Target, large subunit ribosomal protein L7A from Eubacteriales: MSGKLPNKKIVGAKQTLKALKQATAKIVYVAKDADKKVTQPIIDLCNEAKVELVIVESMQELGRLCGIDVGASAACILKD

Starting antibody Fv: VH: EVQLQESGPSLVKPSQTLSLTCSVTGDSNGFLIWSWIRKFPGNKLEYMGYILGEDLTNYHPSLKSRISITRDTSKNQYYLQLNSVTTEDTATYYCARSNGEYWGQGTSVTVSS VL: DIVLTQSPATLSVTPGDSVSLSCRASQSVYSLLHWYQQKSHESPRLLIKYAKTRASGIPSRFSGSGSGTDFTLSINSVETEDFGMYFCQQFASSPPTFGGGTKLEIK

Modelled complex:
Amino acid sequence: MSGKLPNKKIVGAKQTLKALKQATAKIVYVAKDADKKVTQPIIDLCNEAKVELVIVESMQELGRLCGIDVGASAACILKD
Amino acid sequence: EVQLQESGPSLVKPSQTLSLTCSVTGDSNGFLIWSWIRKFPGNKLEYMGYILGEDLTNYHPSLKSRISITRDTSKNQYYLQLNSVTTEDTATYYCARSNGEYWGQGTSVTVSS
Amino acid sequence: DIVLTQSPATLSVTPGDSVSLSCRASQSVYSLLHWYQQKSHESPRLLIKYAKTRASGIPSRFSGSGSGTDFTLSINSVETEDFGMYFCQQFASSPPTFGGGTKLEIK
């Protein structure tokens, strides 16, 4: 419960990339052990758009941070 | 503006526990990585570990048996506890946020009899 | 652990010179590498993030290049305020590690 991302979040690489392109992502999370083909475009766009990026150790840990029972390759917190 | 400040003892005896506090003012988003880094005499930097959220921690393997990083979100504080210190733990200790854009001023800790 | 080897250990230059500092990783760190400057009695200052992106407030005379295992920090026309230590840091593999540093000093 404690330490989970807030309710205004998106989970998943495709949805995270979409939020970045729409400029609605506040903070982006990427799992270190996820497929680089999936995560590299997200990392690149975060740098380009100057969005804060957090590299999480594993997909399992990111899933837990998101409050789900499976792993996640990427997620984001949305802007208010 | 985010500001970080380390506090704690400047002298600790061997075998004791080193306890340091990082106090954060300004935007202290708890959903970011908050790290402890130390610089040894001779300018060698070591990343000790971090906390993300309430309980997602990652520690340097050589420290894993004796390090603890915790937080108190209500106080915007992060804590380092290093057990069973030796003179080789003498260093300047820093807390830092995420990508290293914000660092505390550092606090010098000497481990000596 | 990923070892980052920085070279040269010391670089002596005159203000106005252009220089390049090397950081080589023992295995690929992709683009997950930062460069820091640290002057005596100061905290590290982030210069370049993700190998190539200047951090906020960093003068354009600093630039980063490279990916994988070979990385370069370039300083165009060194200024007197640039003298000090420079460190690279990877966070692609745990534990994150720092290079041994390059000291940039006045000739």
């Amino acid at each position: 419960m404690s330490g989970k991302l807030p309710n205004k979040k998106i989970v998943g690489a495709k949805q995270t990339l979409k939020a970045l392109k729409q400029a609605t992502a506040k903070i982006v999370y990427v799992a270190k052990d996820a497929d680089k083909k999936v995560t590299q475009p997200i990392i690149d766009l975060c740098n380009e758009a100057k969005v804060e990026l957090v590299i999480v150790e594993s997909m399992q840990e990111l899933g837990r941070l998101c409050g789900i029972d499976v792993g996640a390759s990427a997620a984001c917190i949305l802007k208010d | 503006e985010v500001q970080l400040q380390e506090s704690g003892p400047s002298l600790v005896k061997p075998s004791q526990t080193l306890s340091l506090t990082c106090s954060v003012t300004g935007d202290s988003n708890g959903f970011l990585i908050w790290s402890w880094i130390r610089k040894f005499p001779g300018n060698k930097l070591e990343y000790m570990g971090y906390i993300l959220g309430e309980d997602l921690t990652n520690y340097h393997p050589s420290l894993k048996s004796r390090i603890s990083i915790t937080r108190d979100t209500s106080k915007n504080q992060y804590y380092l506890q290093l057990n069973s210190v030796t003179t080789e733990d003498t260093a300047t200790y820093y807390c830092a946020r995420s990508n290293g854009e914000y660092w505390g001023q550092g606090t010098s800790v000497t481990v000596s009899s | 652990d990923i070892v980052l080897t920085q070279s040269p250990a010391t670089l002596s230059v005159t203000p106005g010179d252009s220089v390049s500092l090397s950081c080589r990783a023992s295995q690929s760190v992709y683009s997950l590498l930062h460069w820091y400057q640290q002057k005596s009695h100061e905290s590290p200052r982030l210069l370049i993030k993700y190998a190539k992106t200047r951090a906020s407030g960093i003068p354009s005379r600093f630039s980063g290049s490279g990916s994988g295992t070979d990385f370069t920090l370039s300083i165009n026309s060194v200024e007197t305020e640039d003298f000090g230590m420079y460190f690279c840091q990877q966070f692609a593999s745990s534990p994150p590690t720092f290079g041994g540093g390059t000291k940039l000093e006045i000739k």

The starting heavy chain covered the target's N-terminal loop, strand residues including Y29 and V54, and the acidic E52, E57 and E61. The light chain met K32, K36, N47, L53 and I55. Numbering is sequential along each chain, and residues not labelled heavy or light belong to the target. All structures and binding changes came from a prediction model rather than from measurement. Each design was built on, and compared with, the best so far, called the reference.

## Design 1

There was reason to expect that heavy F31H + heavy E54Y + light F91L made binding much weaker. Heavy F31 had rested against K4, L5, P6 and I77, heavy E54 against S2, and light F91 against I55. The variant could not be placed reliably, leaving the cause unresolved.

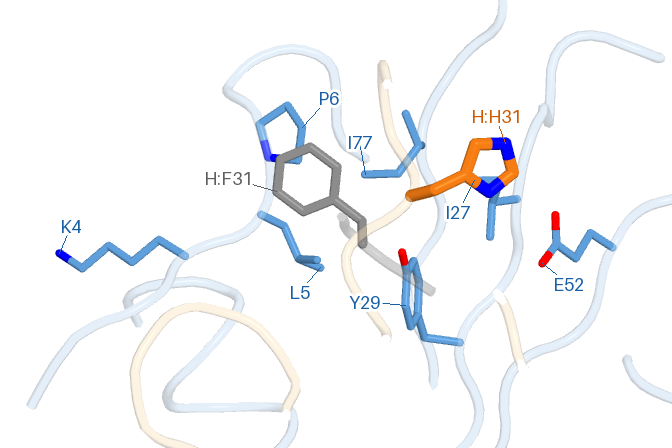
Heavy F31H near K4, L5, P6 and I77, with the old side chain gray, the new orange and target residues blue. In every panel, a dashed line is a polar contact in that particular model; only those that persist from model to model count as bonds in the text.

## Design 2

Applied to the reference, heavy L56E + light T53I was predicted to disfavor binding strongly. Heavy L56 had lain against E61 and L65, while light T53 grazed N47. No dependable complex emerged, but a carboxylate beside E61 was plausibly repulsive.

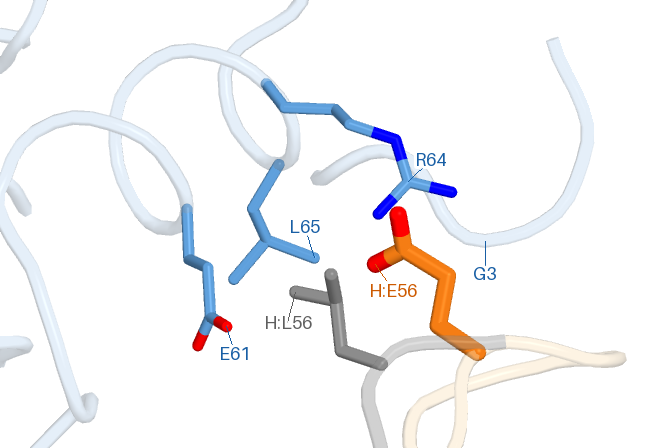
Heavy L56E overlaid on the reference pose, near E61, R64 and L65.

## Design 3

The model's output for heavy F31L + light Y50F + light A92V was impaired binding. Heavy L31 kept the backbone hydrogen bond to Y29 but left K4, P6 and I77, perhaps lacking a ring's reach. Light F50 added contact with I43, and light V92 made a backbone hydrogen bond to K32, yet heavy-chain contacts with S2 and E57 were lost.

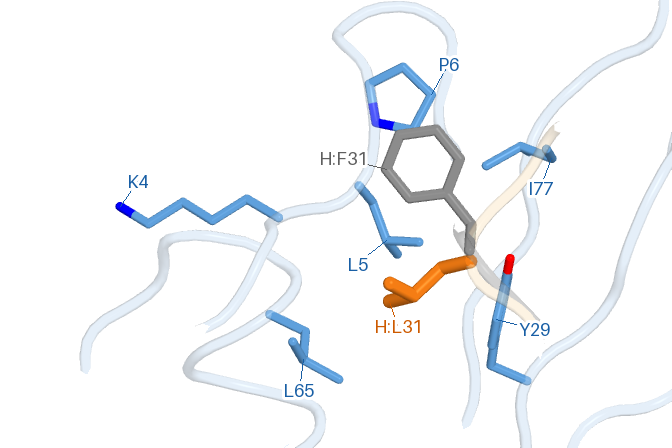
Heavy F31L among K4, L5, P6, Y29, L65 and I77.

## Design 4

When heavy I33Y + heavy Y50F was introduced, predicted binding declined. Heavy Y33 reached beyond V54 to I27 and E52, while heavy F50, lacking a hydroxyl, exchanged a hydrogen bond to E57 for contact with M1. The antibody shifted, possibly to accommodate the tyrosine, and heavy F31 lost its hold on L5, P6 and Y29.

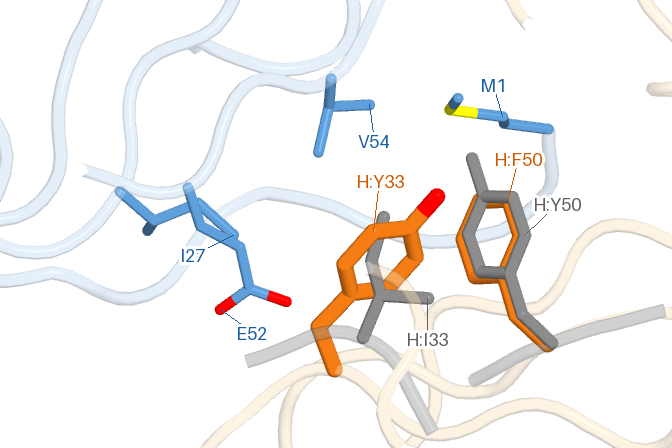
Heavy I33Y + heavy Y50F near M1, I27, E52 and V54, with the reference overlaid on the new pose.

## Design 5

Light L32K + light Y50F was expected to make binding much weaker. Light L32 had brushed I43, and light Y50 had covered N47 and L53. The binding geometry became uncertain. Since design 3 had docked with light F50, the charge introduced beside nonpolar I43 was the likelier problem.

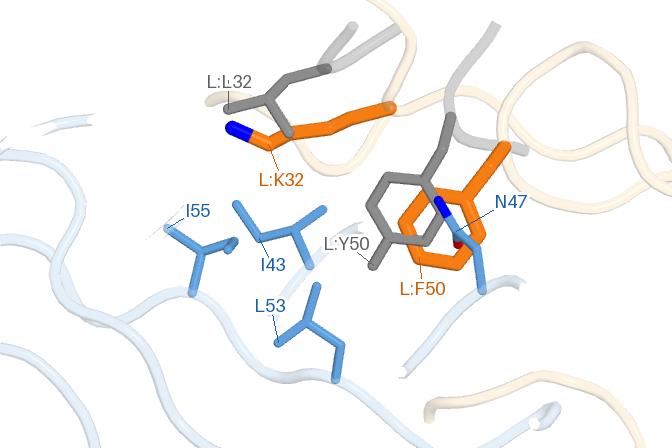
Light L32K + light Y50F near I43, N47, L53 and I55.

## Design 6

Applied to the reference, heavy G53L + light Y50S strongly disfavored modelled binding, and no credible complex formed. Heavy G53 had sat beside G3, where leucine may not have fitted, and serine removed the ring covering N47 and L53.

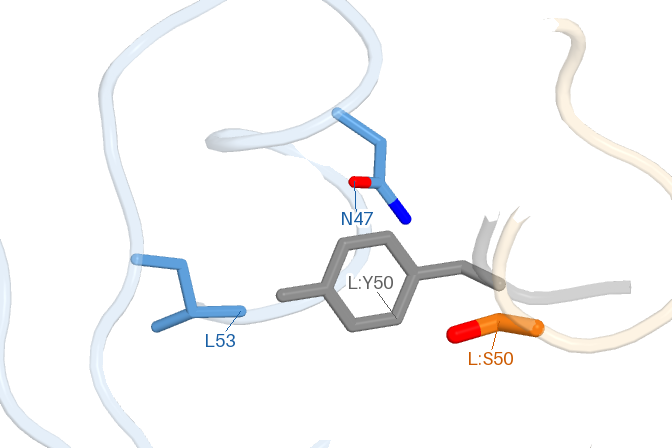
Light Y50S overlaid on the reference pose, near N47 and L53.

## Design 7

For heavy L56P + light A92I + light S93A, the model indicated greatly impaired binding, without a settled orientation. Both light residues had only skimmed K32. Proline may have distorted CDR-H2 and withdrawn the contact that heavy L56 made with E61 and L65.

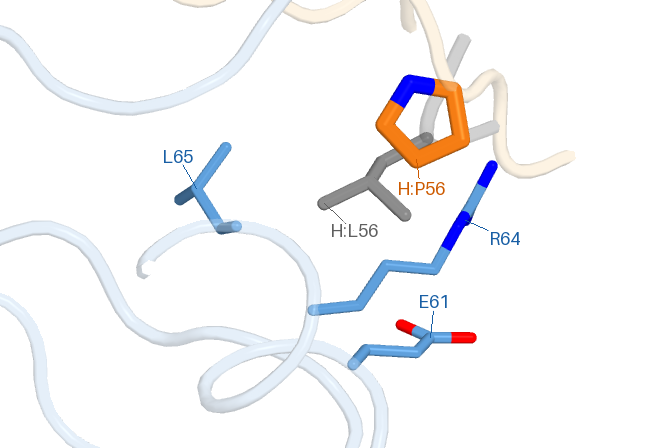
Heavy L56P overlaid on the reference pose, near E61, R64 and L65.

## Design 8

When heavy F31H + heavy L56F + light P96D was introduced, predicted binding improved. Light D96 formed a salt bridge with K32, where proline had made no lasting contact. Heavy F56 added R64 to E61 and L65, its ring presumably suiting their long aliphatic segments. Heavy H31 retained P6, I77 and the Y29 backbone-mediated bond, although light F91 lost its hydrogen bond to K32. The gain could not be apportioned, and all three were carried into the new reference.

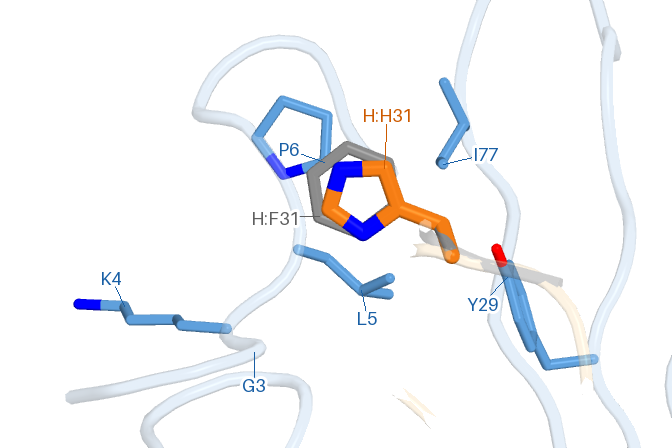
Heavy F31H near K4, L5, P6, Y29 and I77.

## Design 9

There was reason to expect that heavy N58Y + light T53V made binding stronger. Heavy Y58 lay against E57 as asparagine had, perhaps offering a broader surface. Light V53 stayed against N47 but gave up threonine's hydrogen bond, while heavy N99 gained one to the L53 backbone. These contacts only partly explained the result. Both substitutions entered the reference.

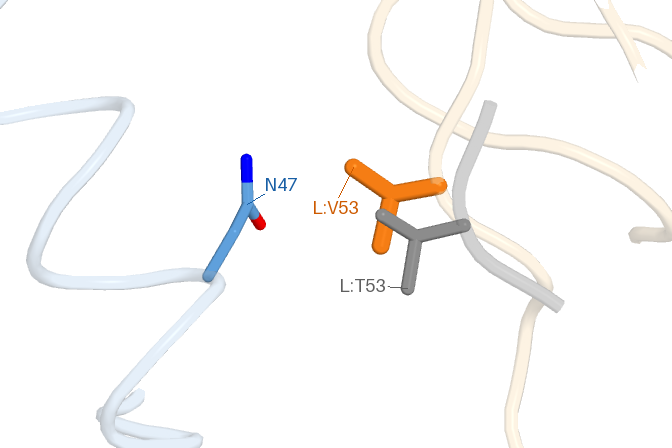
Light T53V beside N47.

## Design 10

Applied to the reference, heavy I33P + light S31V was predicted to disfavor binding. Heavy P33 still met V54, but light V31 could not reproduce serine's hydrogen bond to Q40. Bonds to the E57 and L53 backbones also disappeared, and light D96 approached the like-charged E57, suggesting a poorer polar fit.

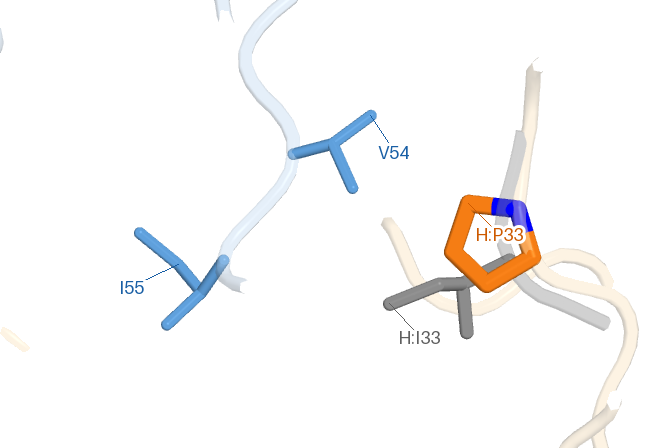
Heavy I33P near V54 and I55.

## Design 11

The model's output for light F91W + light A92F was greatly impaired binding. Light W91 met I55 as phenylalanine had, and light F92 contacted K36 where alanine had grazed K32. The contacts did not explain the decline, although two enlarged neighbors might have crowded CDR-L3.

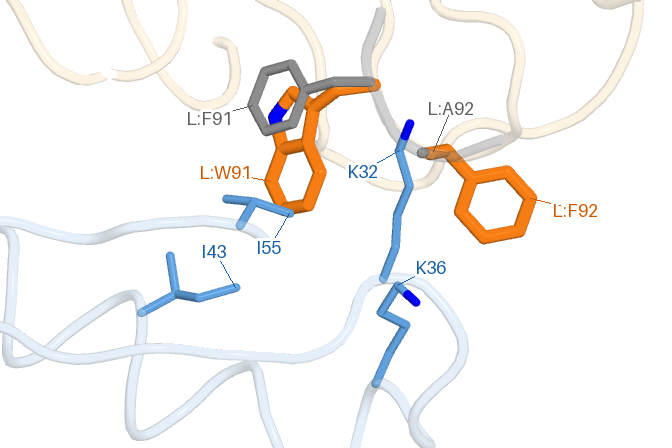
Light F91W + light A92F near K32, K36, I43 and I55.

## Design 12

When heavy T57R + light Y30W + light S94Y was introduced, predicted binding fell sharply. Heavy R57 found no stable partner, although threonine had been near E61, and light W30 merely preserved contact with K36. Light S94 had hydrogen-bonded to both K32 and E57. Tyrosine made neither bond, probably because its hydroxyl lay too far from the backbone.

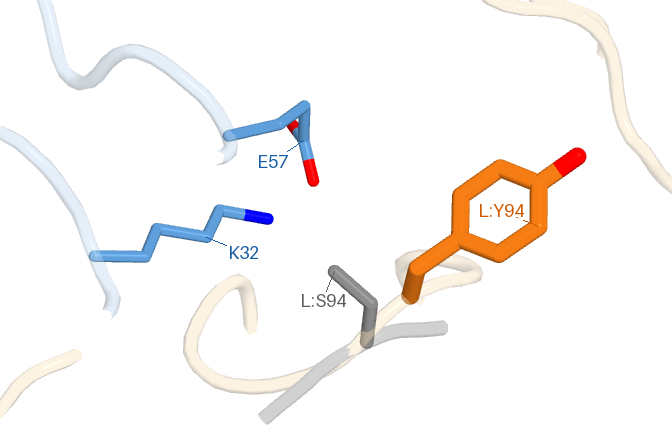
Light S94Y near K32 and E57.

## Design 13

Heavy E54D + light D96K was expected to make binding much weaker, and the model found no trustworthy arrangement. Heavy E54 had only brushed S2 and G3. The charge reversal was the likelier cause, since it replaced the salt bridge to K32 with a potentially repelling lysine.

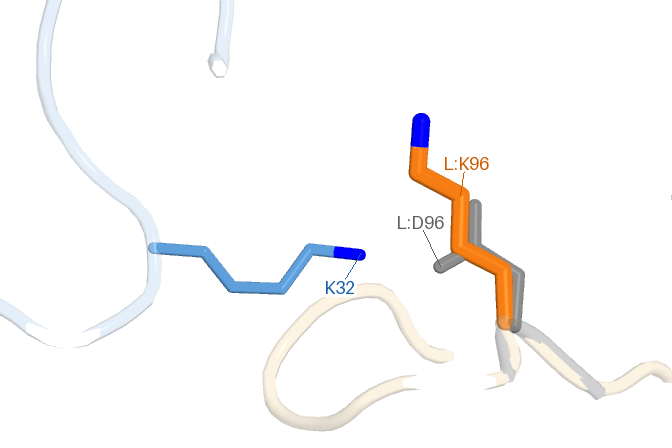
Light D96K overlaid on the reference pose, near K32.

## Design 14

Applied to the reference, heavy Y50H + heavy E54Y favored predicted binding. Heavy Y54 spread across M1, S2 and G3, plausibly covering this uncharged stretch better than glutamate. Heavy H50 rested against E57, surrendering tyrosine's hydrogen bonds to E61 and the E57 backbone, while heavy H31 gained one to the K4 backbone. Both substitutions were kept. With heavy H31 and heavy Y54 now accommodated, light F91L became the main suspect in design 1, although the background differed.

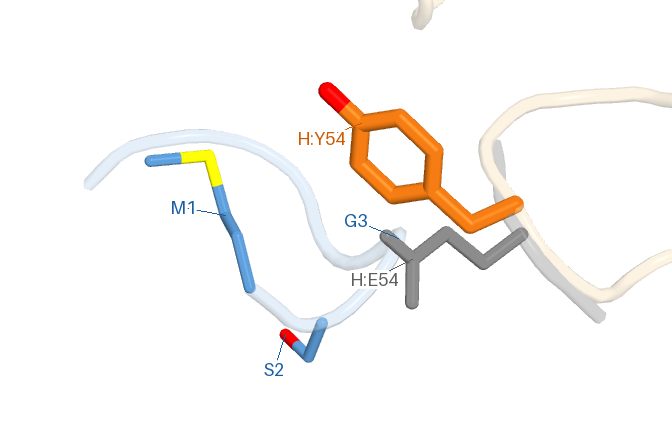
Heavy E54Y near M1, S2 and G3.

## Design 15

For heavy Y54F + light D96W, the model indicated greatly impaired binding and gave no reliable placement. Phenylalanine kept the ring that had covered M1, S2 and G3, so the more probable cause was tryptophan, which added bulk and removed the charge paired with K32.

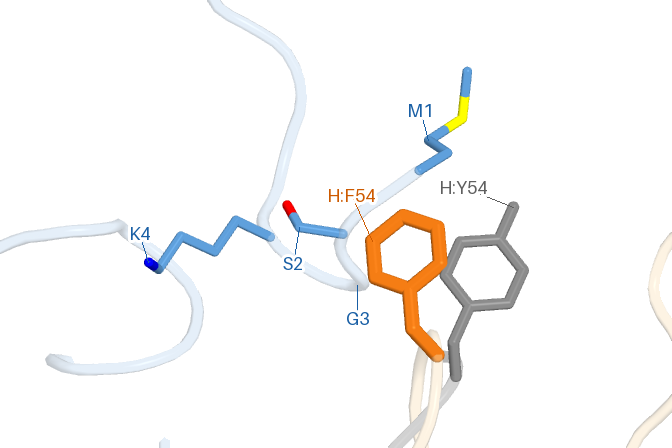
Heavy Y54F overlaid on the reference pose, near M1, S2, G3 and K4.

## Design 16

When light Y50Q + light V53A + light S94L was introduced, predicted binding declined steeply. None of the new residues held a persistent contact, so the packing against I43, N47 and L53 and the serine's bonds to K32 and E57 were gone. The antibody shifted and also lost the light D96 salt bridge, suggesting that these contacts had supported one another.

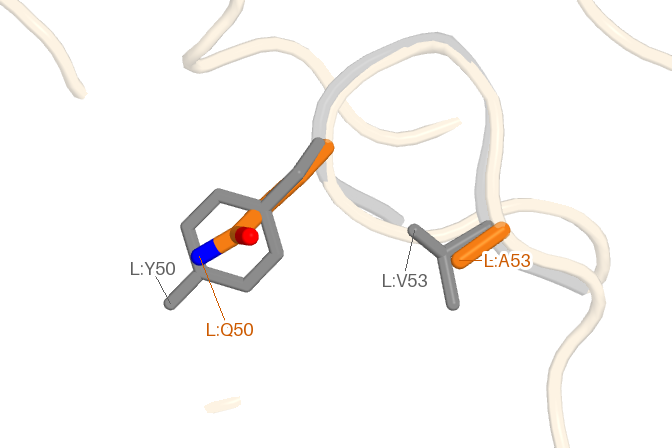
Light Y50Q + light V53A, with the reference overlaid on the new pose and no target residue close enough to draw.

## What the predictions favored

Design 14 was best overall, with a confidently modelled interface and much stronger predicted binding than the start. It carried heavy F31H + Y50H + E54Y + L56F + N58Y and light T53V + P96D.

Final sequence: VH: EVQLQESGPSLVKPSQTLSLTCSVTGDSNGHLIWSWIRKFPGNKLEYMGHILGYDFTYYHPSLKSRISITRDTSKNQYYLQLNSVTTEDTATYYCARSNGEYWGQGTSVTVSS VL: DIVLTQSPATLSVTPGDSVSLSCRASQSVYSLLHWYQQKSHESPRLLIKYAKVRASGIPSRFSGSGSGTDFTLSINSVETEDFGMYFCQQFASSPDTFGGGTKLEIK

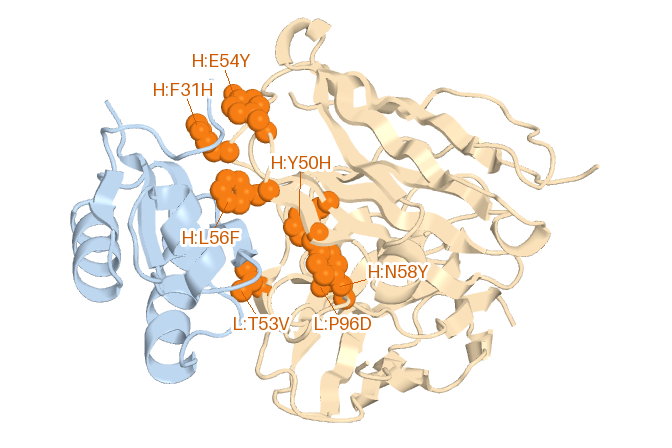
The final complex, with the target pale blue, the antibody pale orange and substituted side chains as orange spheres.

Because substitutions always came in groups, individual preferences remained inferences. The predictions favored rings over broad surfaces: histidine at heavy 31 by K4, L5 and I77, tyrosine at heavy 54 over the N-terminus, and phenylalanine at heavy 56 against E61, R64 and L65. Heavy H50 and heavy Y58 met E57, and light Y50 covered I43, N47 and L53. Heavy I33 and light F91 supplied nonpolar contact with V54 and I55, and neither gained in designs that resized them.

Among polar contacts, the predictions favored an acid at light 96 for K32 and serines at light 94 and light 31 for K32, E57 and Q40. The salt bridge from heavy R97 to E52 was retained but never varied. They argued against like charges beside K32 or E61, a charge beside I43, proline at heavy 33 or 56, loss of the light 50 ring, and added bulk at heavy 53 or light 91, 92 and 94.